Designing a nanobody against phosphoglycolate phosphatase from a Leptospiraceae bacterium

Target sequence: MDKIRLLAFDVDGTLFSTENIIAGTYQSAIRRFSESSGENILVPSKEAIINEIGKPVKTIFRNLLPDISEEERDIISRSVLHILCEKIENGEGHYYEGIQETIEGLNQAGFIICAASNGRYPYIESVLKTAGVFSYFDSLVTLDYEKIHQKGEILNVYKQEYRLTSKEILMIGDRASDREAADFAETYFLYCEYGHANPGEVTRYDWKVDSLLGMLGLFGLR

Starting nanobody, numbered sequentially along its chain: QVQLVESGGGLVQAGGSLRLSCAASGYRFFLYNMGWYRQAPGKERELVAGIESGSGSTYYADSVKGRFTISRDNAKNTVYLQMNSLKPEDTAVYYCAARFGRRSDYTYWGQGTQVTVSS

Computed backbone of the complex, before any changes:
């Protein structure tokens, strides 16, 4: 714990939940595209959509809509992002309790705070700005299809650019994919038990918390 | 590591224009906040203009606002400074800077290019 200098936050299921709005957003975007294009595209169920959330965006669309072209999936994907950002900026979705106090407290303690998410930059920016914590985040590296393909690579970017060792970095997240990112980059992992993981999904972690505010206690900052 | 090379400086008459370029070598250029600074003889280096990596937001020193425009081309790993309505007071060595994140400790600097504005 004493060696940690950089906190890399996942967003979905860790800082913010789209659980109540995300499936409807995907369905609306797909339905609008089907109507405007004239193509008869079968709209996936909410359950199918929810089961994909948290994966890289292109993977989600390839799994949900395998029978259309990549170009068509990209059009729908941009529509989803647009609708989602508008909803967030209008106060939809849910921030986990204590986000402002937690992020401010961690910043005041001198940690470098970054995002490590499969979400796209405009989504992450909308979430953090709407929460009033964007200015505390030093960097928001996201996936780039040409150069950065998975969340663990984001952690390696932070290691290299901030000139840190793997054991000076803490990956903070709620899913097995966050554990996998920490394994890939050989960092520590803080499990957010309050998030979106299925029972038994996350079985390994260096530390765990049951709330955002619990992080302040974990670092001795109450 | 990022290496930065400025070009486009020179001698110009007051009221004229110059366009500075800064070529970056580095496969992660798109992650860096880019900026232009300048230093006149006997003065401290000062921020002229900056452009953020993610949002693309720009900012300018008051002394150049409305006259200078910063832009970036991530495909060419290049940042530009369009300088219009140049004044003798703009005479300085202009430096390109690249920074990962918000902390100044992670800043890379070019070697600079001279801009001289004659009255």
């Amino acid at each position: 714990m004493d060696k940690i200098r950089l906190l890399a936050f996942d967003v979905d299921g860790t800082l913010f939940s789209t659980e109540n709005i995300i499936a409807g957003t995907y369905q609306s975007a797909i339905r609008r595209f089907s109507e405007s294009s004239g193509e008869n595209i079968l709209v996936p169920s909410k359950e199918a959509i929810i089961n994909e959330i948290g994966k890289p965006v292109k993977t989600i669309f390839r799994n949900l809509l395998p029978d259309i072209s990549e170009e068509e999936r990209d059009i729908i994907s941009r529509s989803v992002l647009h609708i989602l950002c508008e909803k967030i900026e209008n106060g939809e979705g849910h921030y986990y309790e204590g986000i402002q106090e937690t992020i401010e407290g961690l910043n005041q303690a001198g940690f470098i705070i970054c995002a490590a998410s499969n979400g796209r930059y405009p989504y992450i920016e909308s979430v953090l700005k709407t929460a009033g914590v964007f200015s505390y985040f030093d960097s928001l590296v996201t996936l780039d299809y040409e150069k950065i393909h998975q969340k663990g690579e984001i952690l390696n970017v932070y290691k290299q650019e901030y000139r840190l060792t793997s054991k000076e970095i803490l990956m903070i997240g709620d899913r097995a994919s966050d554990r996998e990112a920490a394994d890939f980059a050989e960092t520590y992992f803080l499990y957010c038990e309050y998030g979106h993981a299925n029972p038994g999904e996350v079985t390994r972690y260096d530390w765990k918390v049951d709330s955002l505010l619990g992080m302040l206690g974990l670092f001795g900052l109450r | 590591q990022v290496q930065l090379v400025e070009s486009g400086g020179g001698l110009v008459q007051a009221g004229g224009s110059l366009r500075l370029s800064c070529a970056a070598s580095g496969y992660r250029f798109f992650l860096y906040n880019m900026g232009w600074y300048r230093q006149a003889p006997g003065k401290e280096r000062e921020l002229v203009a900056g452009i953020e990596s993610g949002s693309g937001s720009t900012y300018y020193a008051d002394s150049v606002k409305g006259r200078f425009t910063i832009s970036r081309d991530n495909a060419k790993n290049t940042v530009y400074l369009q300088m219009n309505s140049l004044k003798p007071e703009d005479t300085a060595v202009y430096y390109c800077a690249a920074r990962f994140g918000r902390r100044s400790d992670y800043t890379y600097w070019g070697q600079g290019t001279q801009v001289t504005v004659s009255s």

All structures and binding outcomes here are computed, and none comes from measurement.

Problem. What happens when the nanobody's CDR3 residue Ser104 is mutated to Gln?

Solution. Predicted binding is improved, and this mutant becomes the parent, the design that later mutations build on. Neither side chain touches the target steadily, so contacts do not explain the gain.

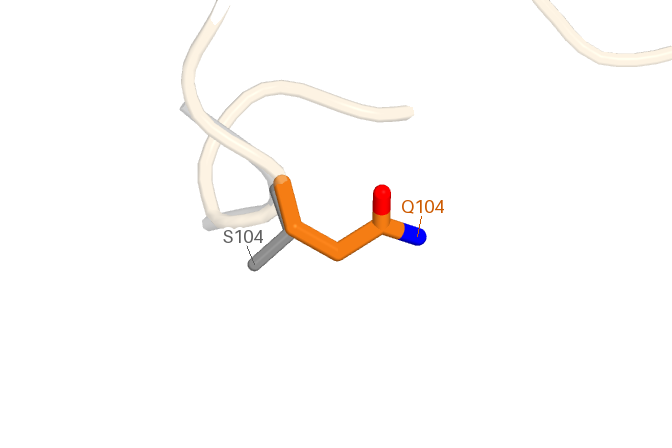
Ser104 to Gln, with no target residue close enough to draw; close-ups show old side chains in gray, new ones in orange and target residues in blue. Here and below, any dashes link polar atoms that lie close in one sampled model; only those that persist from model to model count as bonds in the text.

Problem. What does Tyr32 to Ser do in CDR1?

Solution. Predicted binding is greatly reduced, and the parent stays. Tyr32 packs against the target's helical Glu161 and hydrogen-bonds to it, whereas the mutant cannot be placed reliably. Serine keeps a hydroxyl but probably lacks the reach and packing surface.

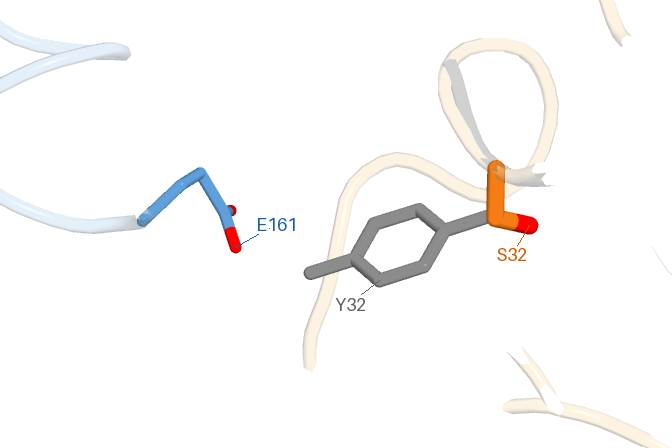
Tyr32 to Ser, overlaid on the parent's pose beside target Glu161.

Problem. How does Asn33 to His in CDR1 fare with Tyr106 to Trp in CDR3?

Solution. Predicted binding is improved, and both are kept. Position 33 makes no steady contact either way, and Trp106 gives up the tyrosine's packing and hydrogen bond with target Tyr162. Elsewhere, Arg102 gains target Phe134 and Arg103 bonds to target Asn107, while other CDR3 contacts lapse. This rearrangement may help, but neither mutation can be credited alone.

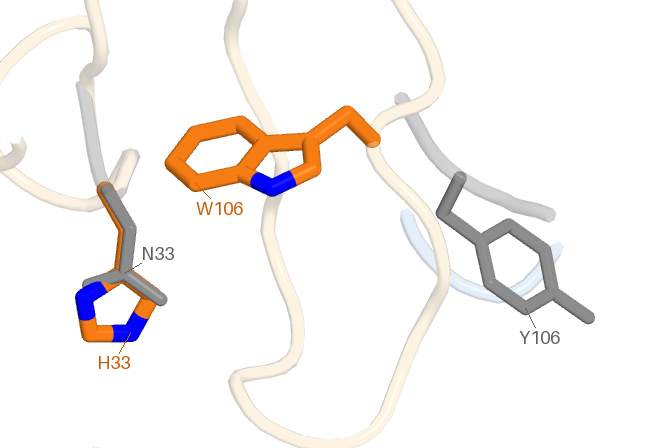
Tyr106 to Trp and Asn33 to His, with the parent overlaid on the new pose and no target residue close enough to draw.

Problem. Gln104 now packs on target Asp138 and hydrogen-bonds to it. What follows from Gln104 to Lys?

Solution. Predicted binding is reduced, so Gln104 stays. Rather than pairing with the aspartate, lysine bonds to the backbone of target Glu161, and Arg103 loses its contacts with target Ser135 and Tyr136. The neutral amide seems to fit better here.

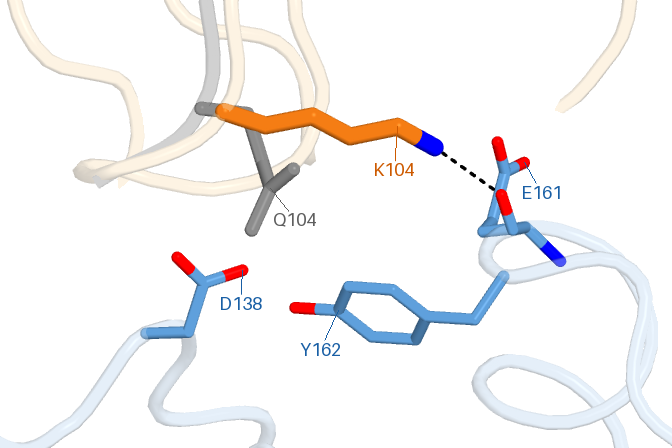
Gln104 to Lys, with target Asp138, Glu161 and Tyr162.

Problem. What is the effect of Arg28 to Tyr with Phe30 to Gln in CDR1?

Solution. The pair improves predicted binding and enters the parent. Tyr28 drops arginine's hydrogen bond to target Gln160 but packs on Ile148 as well as Val157, a hydrophobic patch that plausibly suits a ring. Gln30 keeps target Tyr145 and loses Lys147, which the nanobody's Tyr27 now engages. The backbone of Gln1 also bonds to target Glu161.

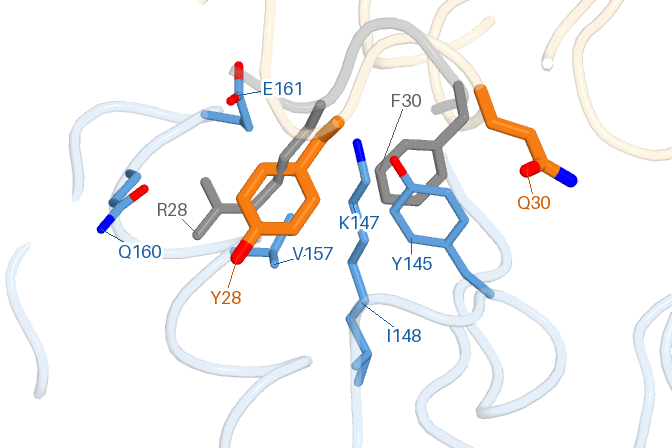
Arg28 to Tyr and Phe30 to Gln, with target residues including Tyr145, Ile148 and Val157.

Problem. What about Tyr28 to Asn with Phe29 to Met?

Solution. Predicted binding is reduced, and both are dropped. Small, polar Asn28 leaves target Ile148 and Val157 and only grazes Lys147, while the Gln1 and Tyr27 contacts disappear. Position 29 has no steady contact in either form, so the missing ring at 28 is the likelier cause.

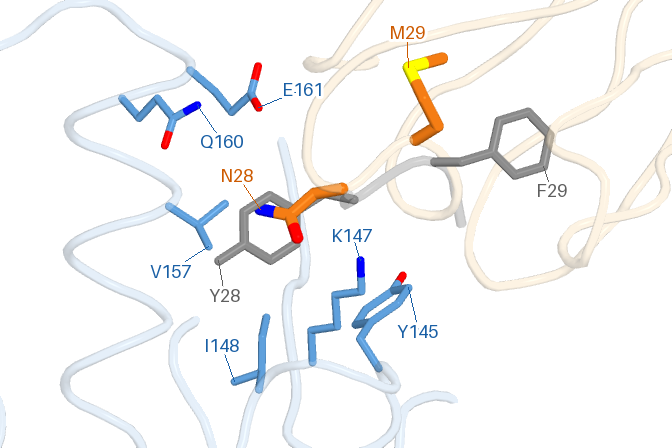
Tyr28 to Asn and Phe29 to Met, with target residues including Lys147, Ile148 and Val157.

Problem. How does the nanobody respond to Tyr27 to Gln in CDR1 with Arg103 to Tyr in CDR3?

Solution. Predicted binding is essentially unchanged, and the parent stands. Gln27 loses packing but keeps the backbone bond to target Lys147. Tyr103 loses target Asn107 and Tyr136 but keeps the bonds to Ser135 and Asp138. These surviving bonds use backbone atoms, which may explain the tolerance.

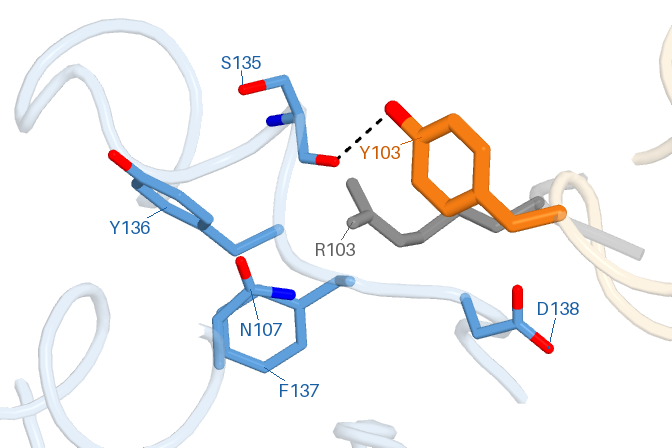
Arg103 to Tyr, with target Asn107 and Ser135 through Asp138.

Problem. What results from Tyr28 to Leu and Leu31 to Phe in CDR1, plus Phe100 to Leu and Tyr108 to Ile in CDR3?

Solution. Predicted binding is sharply reduced, and none is kept. The pose shifts: Leu28 loses target Ile148, Leu100 loses Val157 and Tyr162, and Phe31 trades Tyr145 for Tyr121 and Thr142. Ile108 loses a faint contact with target Arg163. Shape seems to matter beyond hydrophobicity, though no single mutation can be blamed.

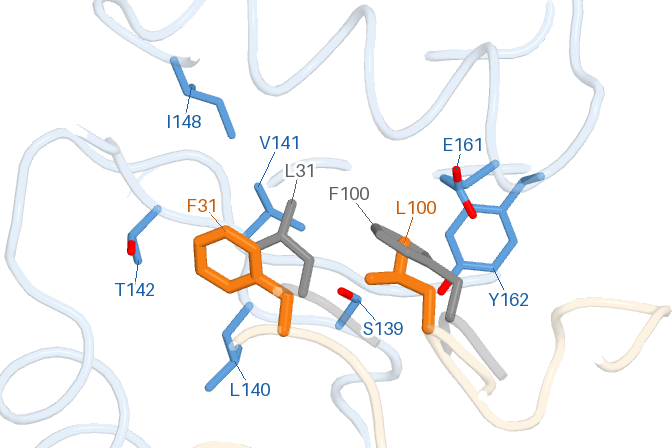
Phe100 to Leu and Leu31 to Phe, with target residues including Val141, Thr142 and Tyr162.

Problem. What does Ser57 to Arg do in CDR2?

Solution. It leaves predicted binding about unchanged and is not kept. Serine has no steady contact, while arginine forms a salt bridge with target Glu125 but also nears the positive Lys129. Attraction and repulsion may cancel.

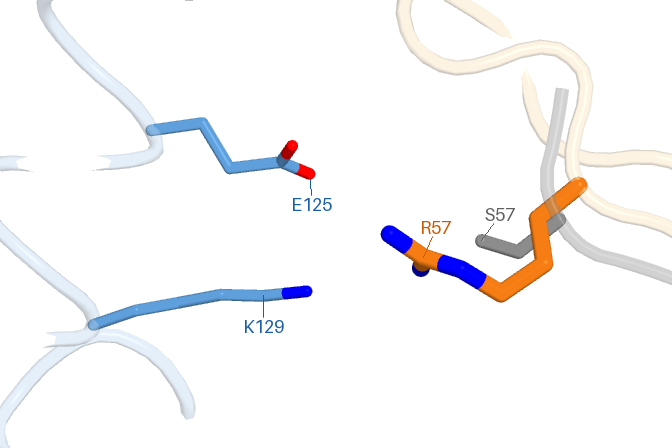
Ser57 to Arg, with target Glu125 and Lys129.

Problem. And Gly54 to Val in the same loop?

Solution. Predicted binding is effectively unchanged, so glycine stays. Valine packs on target Tyr121, which glycine only brushes, but this small hydrophobic contact apparently adds little.

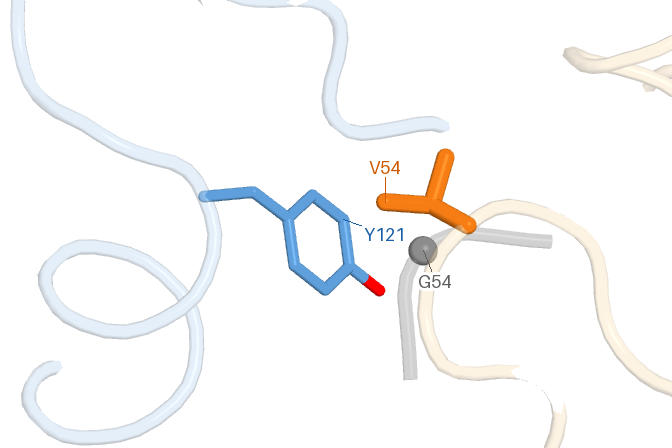
Gly54 to Val, with target Tyr121.

Problem. What comes of Ser55 to Arg next door?

Solution. The parent remains, with predicted binding about unchanged. Serine skims target Tyr121 and Glu125, whereas arginine packs on both and on Pro122, and forms a salt bridge with Glu125. The nanobody's Glu52 also no longer sits near that like charge. These favorable-looking contacts do not explain the flat result.

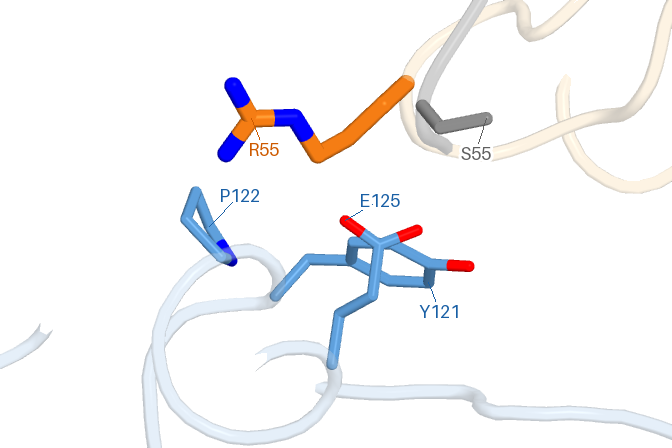
Ser55 to Arg, with target Tyr121, Pro122 and Glu125.

Problem. How does Arg102 to Glu fare with Thr107 to Ser in CDR3?

Solution. Predicted binding is reduced, and neither is kept. Arg102 packs on target Phe134 and Phe137 and bonds to their backbones, while Glu102 holds only Asp138. Glutamate cannot donate those hydrogen bonds and brings negative charge near an aspartate. This is the likelier cause, since the nanobody's position 107 makes no steady contact.

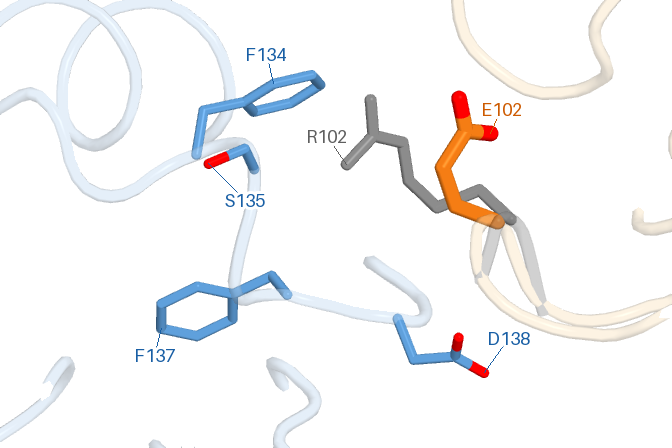
Arg102 to Glu, with target Phe134, Ser135, Phe137 and Asp138.

Problem. What happens with Tyr27 to Asp, Gln30 to Trp, Leu31 to Val and Gln104 to Lys together?

Solution. Predicted binding is much reduced, and the parent is retained. In a shifted pose, Asp27 loses target Lys147, and Lys104 loses Asp138 and Tyr162. Trp30 and Val31 both leave target Tyr145, the former reaching Thr142, Asp144 and His149, the latter adding Val157. Lys104 was unfavorable alone and probably contributes.

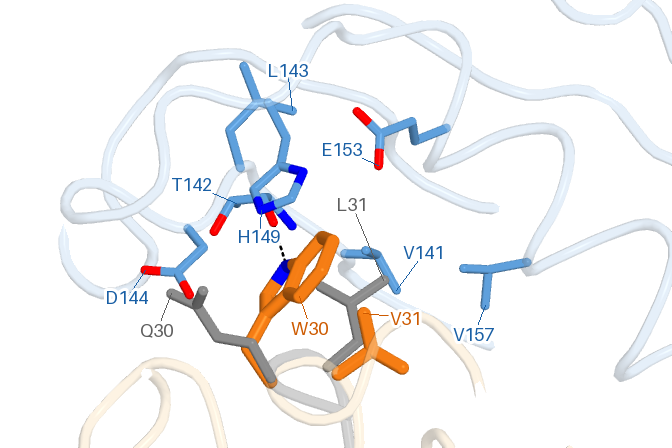
Gln30 to Trp and Leu31 to Val, with the parent overlaid on the new pose near target residues including Thr142, His149 and Val157.

Problem. What about Phe29 to Lys in CDR1, Ser53 to Gly and Ser55 to Asn in CDR2, and Gly101 to Phe in CDR3?

Solution. Predicted binding is greatly reduced, and all are discarded. No reliable pose emerges, although the original residues touch the target lightly at most. Gly101 lies by target Asp138 and Tyr162, where a ring might crowd the interface, but the cause is not isolated.

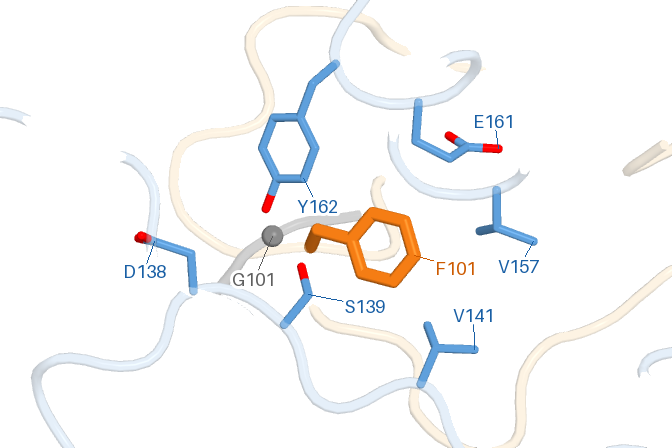
Gly101 to Phe, with target residues including Asp138, Glu161 and Tyr162.

Problem. What is the effect of Gln30 to Phe, Ser57 to Arg, Arg99 to Lys and Thr107 to Ser together?

Solution. Predicted binding is improved, and all are kept. The restored Phe30 leaves target Tyr145 to pack on Asp144, Lys147 and Ile148. Arg57 again pairs with target Glu125, near Lys129, and the nanobody's positions 99 and 107 make no steady contact. Since Arg57 alone made little difference, the ring's broader packing is a plausible but unproven explanation.

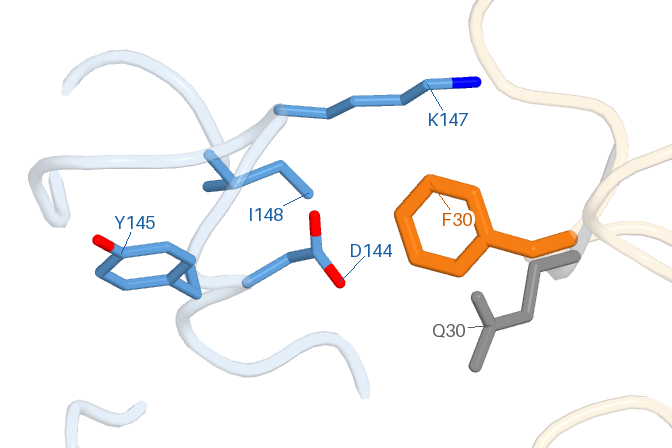
Gln30 to Phe, with target Asp144, Tyr145, Lys147 and Ile148.

This last mutant is the best overall, with a confidently modelled interface and predicted binding greatly improved over the start: QVQLVESGGGLVQAGGSLRLSCAASGYYFFLYHMGWYRQAPGKERELVAGIESGSGRTYYADSVKGRFTISRDNAKNTVYLQMNSLKPEDTAVYYCAAKFGRRQDWSYWGQGTQVTVSS

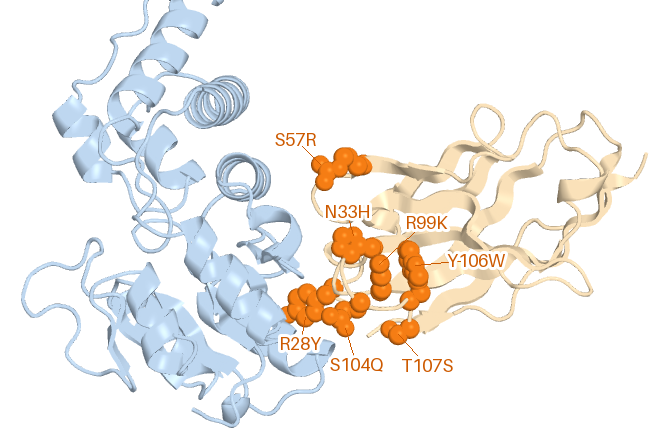
The final complex, with the target pale blue, the nanobody pale orange and side chains that differ from the start as orange spheres.

The predictions favor an interface carried by CDR1 and CDR3. Tyr32 has the clearest support, reaching target Glu161 with a ring and a hydrogen bond. Mutants with several changes suggest aromatic side chains at 28, over target Ile148 and Val157, at 30, against Asp144, Lys147 and Ile148, and at 100, on the helix bearing Val157, Tyr158, Glu161 and Tyr162. Around target Phe134 to Asp138, the models favor hydrogen-bond donors, namely Arg102 and neutral Gln104.

Positions 27 and 103 tolerate some change, while extra CDR2 contacts near target Tyr121 and Glu125 bring no clear predicted gain alone. The predictions argue against serine at 32 and lysine at 104 and, less directly, against a small polar residue at 28, an acid at 102 and bulk at 101.